Side-chain replacements in an antibody Fv against a winged helix-turn-helix DNA-binding domain

The starting design was an antibody Fv modelled against one face of a winged helix-turn-helix DNA-binding domain. Nothing was tested at the bench, so all structures and effects on binding here are computed.

Target sequence: MNRSLIKKLWKLGDKQFIDYALSCARLTLRERETVQYLLFDGLTQEQAAEKMDISTRGLQGLWSCSVEKILLVPGTIPYINSL

Starting design: VH: QVQLQESGPGLVKPSETLSLTCTVSGGSISDGFYLWGWIRQPPGKGLEWIGSIYYNEYTDYNPSLKSRVTISVDTSKNQFSLKMNSMTAADTAVYYCARINVGFRIKGKERFLHPFDYWGQGTLVTVSS VL: QSALTQPPSVSGAPGQRVAISCTGSSANVGSSLGVHWYQQLPRTAPKLLIYGNDQRASGVPDRFSGSQSGTSASLVITGLQPEDEADYFCQSFDTSLRASVFGTGTKVTVL

Binder residues are marked HC (heavy chain) or LC (light chain) and numbered sequentially along each chain, rather than by an antibody scheme. HC CDR-H1 and CDR-H2 lay along the target stretch from Leu72 to Pro78, where HC Gly32, Tyr54 and Asn56 hydrogen bonded to the backbone. HC Tyr58 bonded to the backbone of target Cys24, and HC Asp60 formed a salt bridge with target Arg26. From CDR-H3, HC Phe112 rested against target Phe17, Tyr20 and Tyr79, all on helices, while HC His114 bonded to target Tyr20. The light chain touched target Tyr20, Ser23 and Arg26. Each trial began from the best design so far, called the working design.

1. With leucine in place of HC Glu110 and phenylalanine in place of LC Leu33, the prediction was an improvement in binding. Both positions kept their partners, HC 110 against target Tyr79 and LC 33 against target Tyr20, while LC Thr95 lost touch with target Ser23. Leucine may suit an aromatic surface better than a carboxylate does, and phenylalanine offers ring-to-ring packing, but this trial could not divide the credit. Both replacements entered the working design.

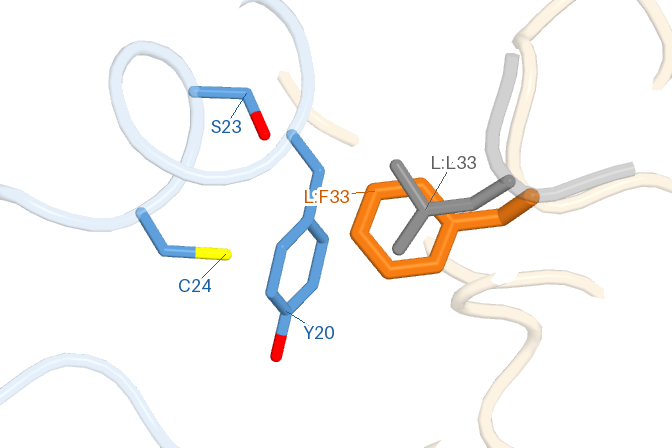
Phenylalanine in place of LC Leu33 near target Tyr20, Ser23 and Cys24, with the old side chain gray, the new one orange and target residues blue. Dashes in these pictures mark polar contacts in a single prediction; the text counts only contacts that most of the models share.

2. For predicted binding, aspartate in place of HC Tyr54 with tyrosine in place of HC Arg111 was very harmful. HC Asp54 still touched target Pro74 but lacked the tyrosine's hydrogen bond to the backbone of target Gly75. HC Tyr58 also lost its bond to target Cys24 and its contact with target Val73. HC Tyr111 packed against target Gln16, which the arginine had only grazed. The disrupted CDR-H2 contacts seemed the likelier cause, and the pair was dropped.

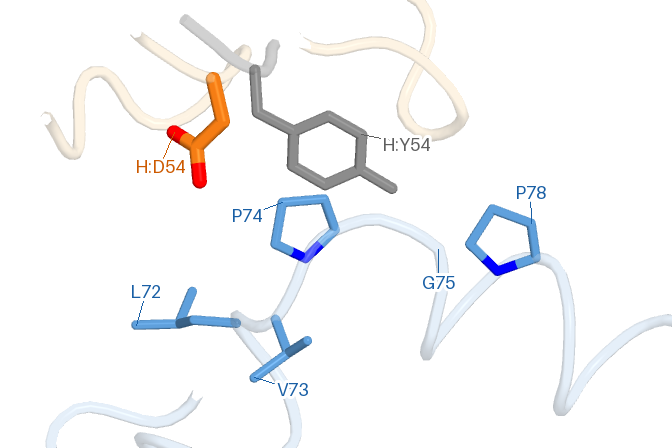
Aspartate in place of HC Tyr54, with target Leu72 through Gly75 and Pro78.

3. A binder carrying asparagine in place of HC Arg111 and methionine in place of HC Phe112 was computed to be about on par with the working design. HC Asn111 made no lasting contact, but there had been little to lose. HC Met112 held on to target Phe17 and Tyr20 without reaching target Tyr79, and the bond from HC His114 to target Tyr20 disappeared. A flexible hydrophobic side chain apparently covered enough of this patch. Neither replacement was kept.

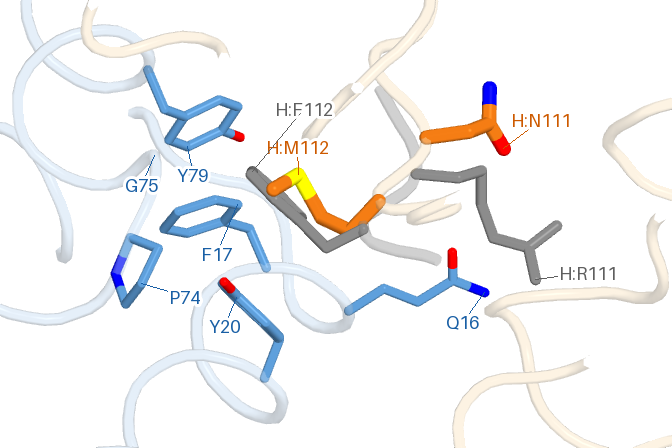
Methionine in place of HC Phe112 and asparagine in place of HC Arg111, with target Gln16, Phe17, Tyr20, Pro74, Gly75 and Tyr79.

4. With lysine in place of HC Tyr58 and leucine in place of HC Phe112, predicted affinity fell sharply. The variant could not be placed reliably on the target, so its contacts could not be read. HC Tyr58 had bonded to target Cys24 and lain against target Val73 and Pro74. Lysine would remove that ring and could bring a positive charge near target Arg26, though this remained a guess with HC 112 changing too. The pair was set aside.

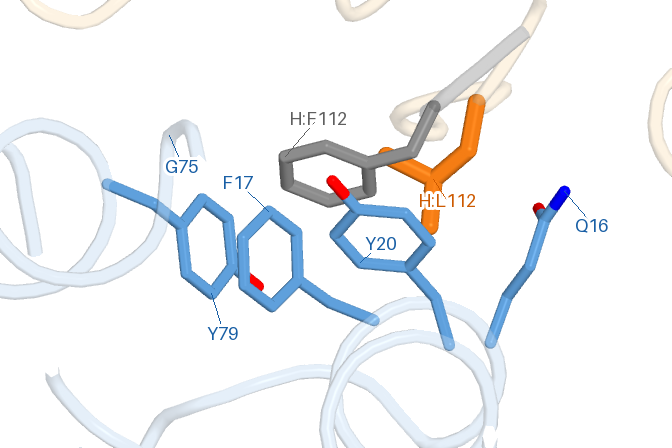
Leucine in place of HC Phe112, with target Gln16, Phe17, Tyr20, Gly75 and Tyr79.

5. Putting valine in place of HC Asn56 hurt modelled binding. The asparagine had hydrogen bonded to the backbone of target Leu72, whereas valine only brushed that residue. Valine has no polar side-chain group, and it seemed to offer too little packing to compensate. HC Asn56 stayed.

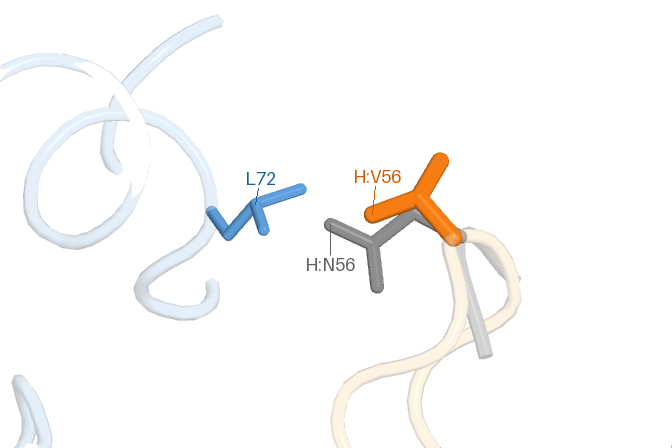
Valine in place of HC Asn56, beside target Leu72.

6. The variant with alanine in place of HC Leu110 and isoleucine in place of HC Phe112 came out near parity in predicted affinity. HC Ala110 still touched target Tyr79, while HC Ile112 kept target Phe17 and Tyr20 but not Tyr79. Elsewhere, HC Tyr58 met target Arg26, HC Val102 met target Gly75, and LC Ser32 bonded to target Gln16. Those additions may have offset the smaller side chains. The working design was unchanged.

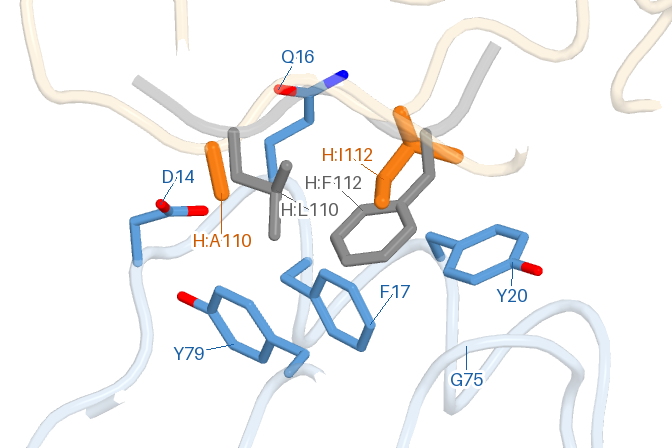
Isoleucine in place of HC Phe112 and alanine in place of HC Leu110, with target Asp14, Gln16, Phe17, Tyr20, Gly75 and Tyr79.

7. Taking on tryptophan in place of HC Val102 and leucine in place of HC Phe112 gave essentially no change in computed binding. The valine had touched only target Pro74. The tryptophan spread over target Phe17, Tyr20, Pro74, Gly75 and Tyr79, bonding to Tyr20 and the Pro74 backbone. HC Leu112 gave up target Tyr79 and picked up target Gln16, while HC His114 lost its bond to target Tyr20. The indole may largely have taken over work already being done by its neighbors. The pair was not kept, but tolerance of leucine here cast more suspicion on the lysine in trial 4.

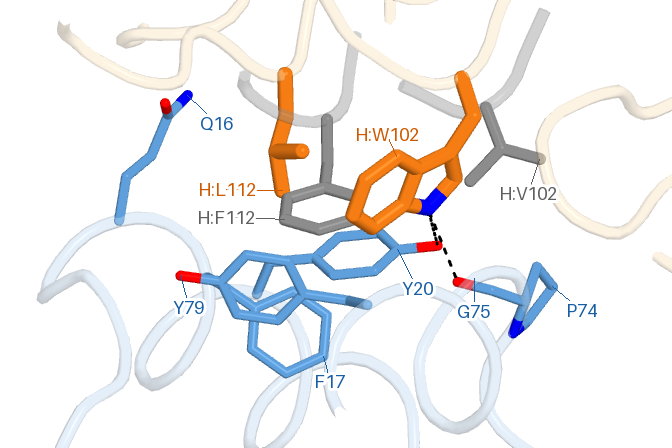
Tryptophan in place of HC Val102 and leucine in place of HC Phe112, with target Gln16, Phe17, Tyr20, Pro74, Gly75 and Tyr79.

8. Leucine in place of HC Gly103 was beneficial for predicted binding. This CDR-H3 position had made no consistent contact, and now it packed against target Pro78 and Tyr79. HC Arg105 gained a bond to the backbone of target Ser82, HC Leu110 reached that serine, and HC Tyr58 shifted from target Val73 to Arg26. HC Val102 and LC Arg98 each lost some packing. The leucine probably covered unused hydrophobic surface and helped seat the loop along the helix. It joined the working design.

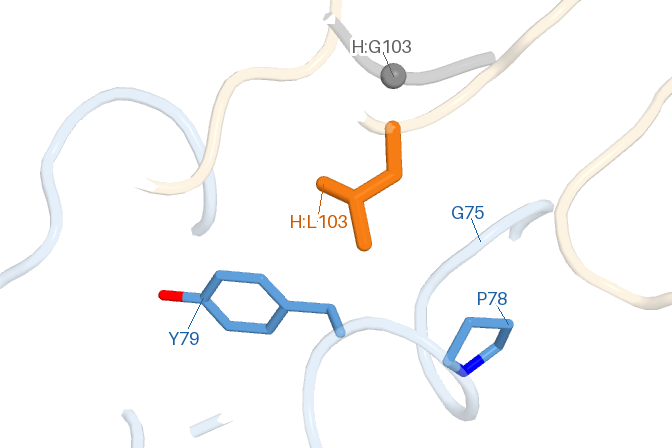
Leucine in place of HC Gly103, with target Gly75, Pro78 and Tyr79.

9. With tryptophan in place of HC Asn56 and tyrosine in place of HC Arg105, association was strongly disfavored in the model relative to the working design. HC Trp56 retained a bond to the target Leu72 backbone and added packing with target Leu72 and Ile77. HC Tyr105, however, lost the arginine's bond to target Ser82 and scarcely reached target Tyr79. HC Leu103 came off target Pro78, and HC Leu110 off target Leu83. CDR-H3 looked less well seated, but either replacement could have been responsible, and both were discarded.

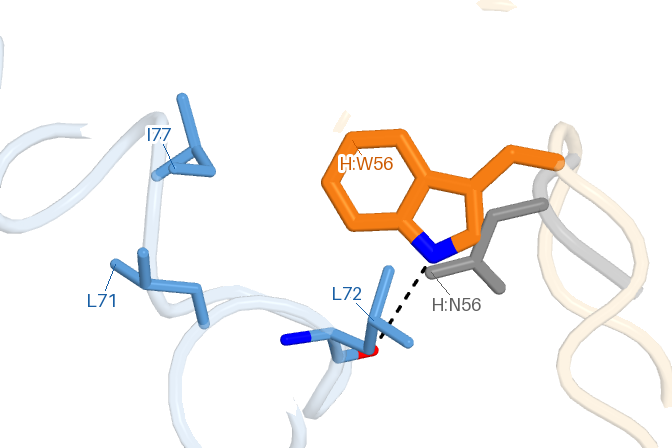
Tryptophan in place of HC Asn56, with target Leu71, Leu72 and Ile77.

10. With lysine in place of HC Gly32, expected affinity went down. The glycine in CDR-H1 had by then been only lightly touching target Gly75 and Pro78, and the lysine packed against Pro78. The contacts did not explain the loss, although the loop may have needed glycine's backbone freedom. The glycine was retained.

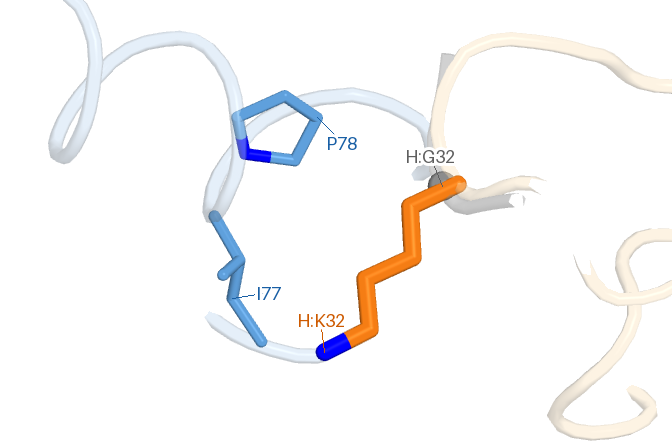
Lysine in place of HC Gly32, with target Ile77 and Pro78.

11. Putting phenylalanine in place of HC Leu103 badly hurt predicted binding. The ring touched target Gly75 and Pro78 but missed Tyr79. The contacts of HC Arg105 and Leu110 with target Ser82 vanished, and several others reverted to their arrangement before trial 8. Since leucine beat both glycine and phenylalanine, the site seemed to need a particular size and shape as well as hydrophobicity. HC Leu103 stayed.

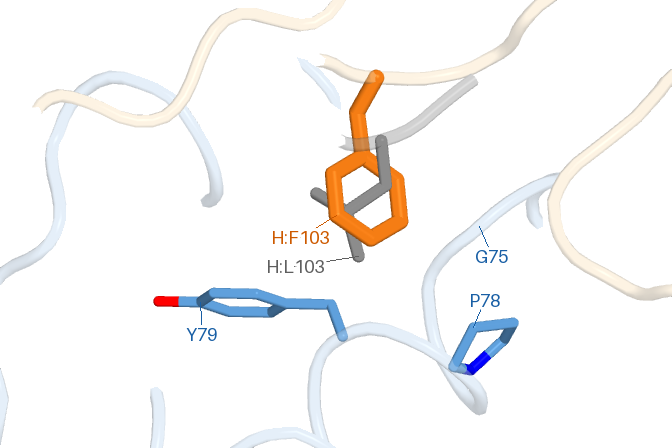
Phenylalanine in place of HC Leu103, with target Gly75, Pro78 and Tyr79.

12. The variant with threonine in place of HC Asp60 showed a large predicted loss of affinity. Short and uncharged, threonine could not replace the salt bridge to target Arg26 and made no stable contact. HC Tyr58 left that arginine too, while HC Leu103 lost target Pro78 and HC Arg105 lost its bond to target Ser82. The charge pair probably helped position the whole Fv, and the aspartate remained.

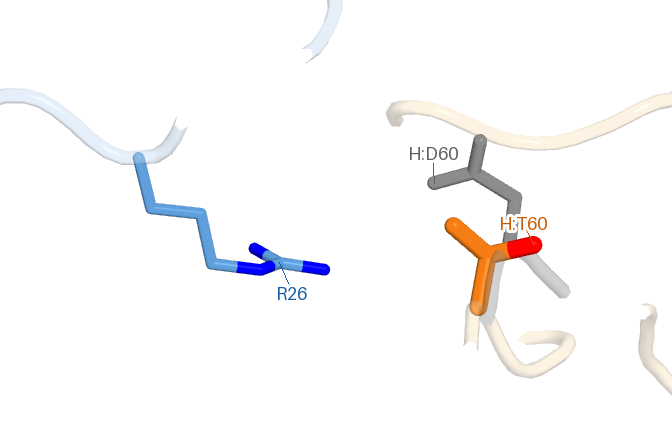
Threonine in place of HC Asp60, near target Arg26.

13. Restoring leucine in place of LC Phe33 resulted in about the same computed binding. Either side chain packed against target Tyr20. LC Ser32 lost its bond to target Gln16 and HC Leu110 lost target Leu83, while LC Arg98 regained packing with target Arg26. This hinted that the gain in trial 1 owed more to HC 110, although the background had since changed. The working design kept phenylalanine.

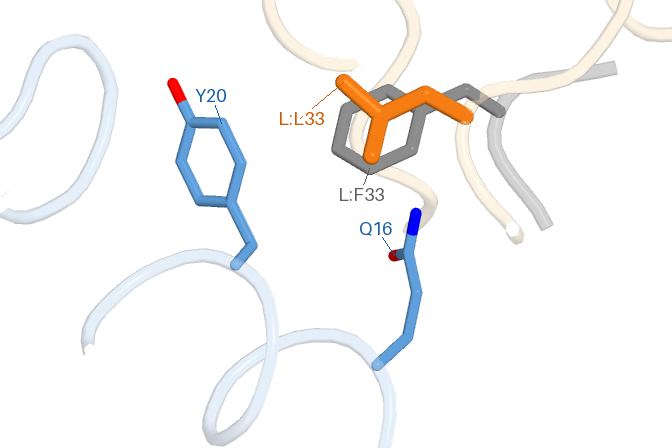
Leucine in place of LC Phe33, with target Gln16 and Tyr20.

14. For modelled binding, tyrosine in place of HC Phe33 together with tyrosine in place of LC Arg98 was harmful. HC Tyr33 still lay against target Pro78. LC Tyr98 kept target Ser23 and Cys24 and packed against target Arg26, removing a close approach of two positive charges. However, HC Tyr58 and Thr59 lost their contacts with that arginine, and HC Leu103 lost target Pro78. Those losses may have outweighed any relief of repulsion. Neither replacement was tested alone, and neither was kept.

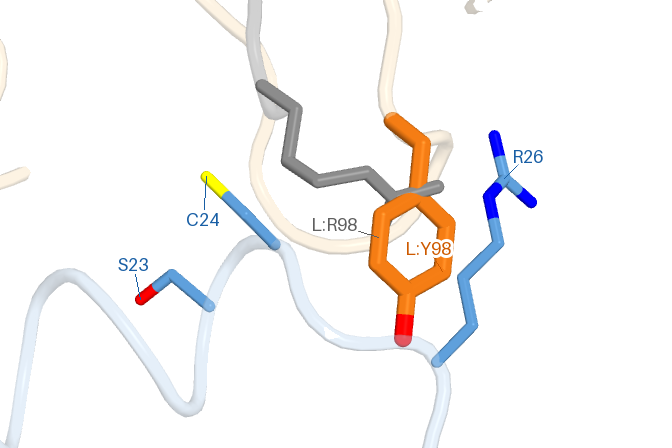
Tyrosine in place of LC Arg98, with target Ser23, Cys24 and Arg26.

15. For the binder with phenylalanine in place of HC Tyr54, predicted association was far less favorable than for the working design. The ring still packed against target Pro74, but without the hydroxyl the bond to the target Gly75 backbone was gone. HC Leu110 also lost target Leu83. Aspartate had lost the same bond in trial 2, so the hydroxyl, held at the reach of a tyrosine, appeared to be crucial. The replacement was rejected.

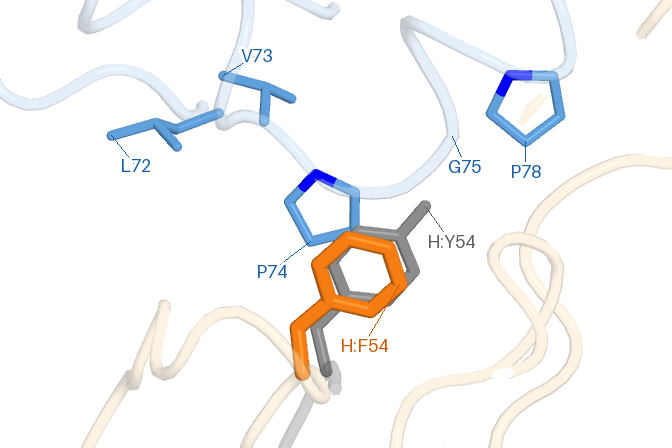
Phenylalanine in place of HC Tyr54, with target Leu72 through Gly75 and Pro78.

The best design overall was the one from trial 8, with leucine in place of HC Gly103, leucine in place of HC Glu110 and phenylalanine in place of LC Leu33. It was predicted to bind far better than the start, with a confidently modelled interface.

Final design: VH: QVQLQESGPGLVKPSETLSLTCTVSGGSISDGFYLWGWIRQPPGKGLEWIGSIYYNEYTDYNPSLKSRVTISVDTSKNQFSLKMNSMTAADTAVYYCARINVLFRIKGKLRFLHPFDYWGQGTLVTVSS VL: QSALTQPPSVSGAPGQRVAISCTGSSANVGSSFGVHWYQQLPRTAPKLLIYGNDQRASGVPDRFSGSQSGTSASLVITGLQPEDEADYFCQSFDTSLRASVFGTGTKVTVL

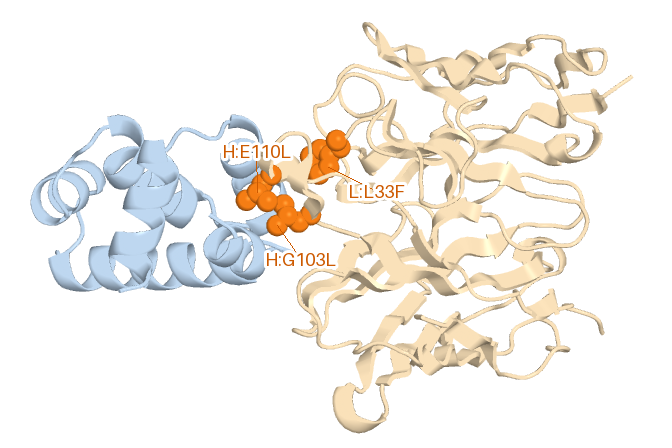
The whole final complex, with the target pale blue, the binder pale orange and the side chains that differ from the start as orange spheres.

On the target's loops, the predictions favored precise polar partners from CDR-H2: tyrosine at HC 54 for the Gly75 backbone, aspartate at HC 60 for Arg26, and asparagine over valine at HC 56 for the Leu72 backbone. HC Tyr58, bonded to target Cys24, also looked worth keeping, on less direct evidence.

On the helices, they favored hydrophobic cover of the right shape. Leucine suited HC 103 against target Pro78 and Tyr79, accompanied by HC Arg105 at target Ser82 and a nonpolar residue at HC 110. The patch around target Phe17 and Tyr20 was more forgiving, accepting phenylalanine or leucine at LC 33 and, in paired replacements, methionine, isoleucine or leucine at HC 112.

The predictions argued against removing the HC 54 hydroxyl or the HC 60 charge, and against phenylalanine at HC 103 or lysine at HC 32. Extra contacts alone did not reliably raise predicted affinity, especially when existing ones were displaced.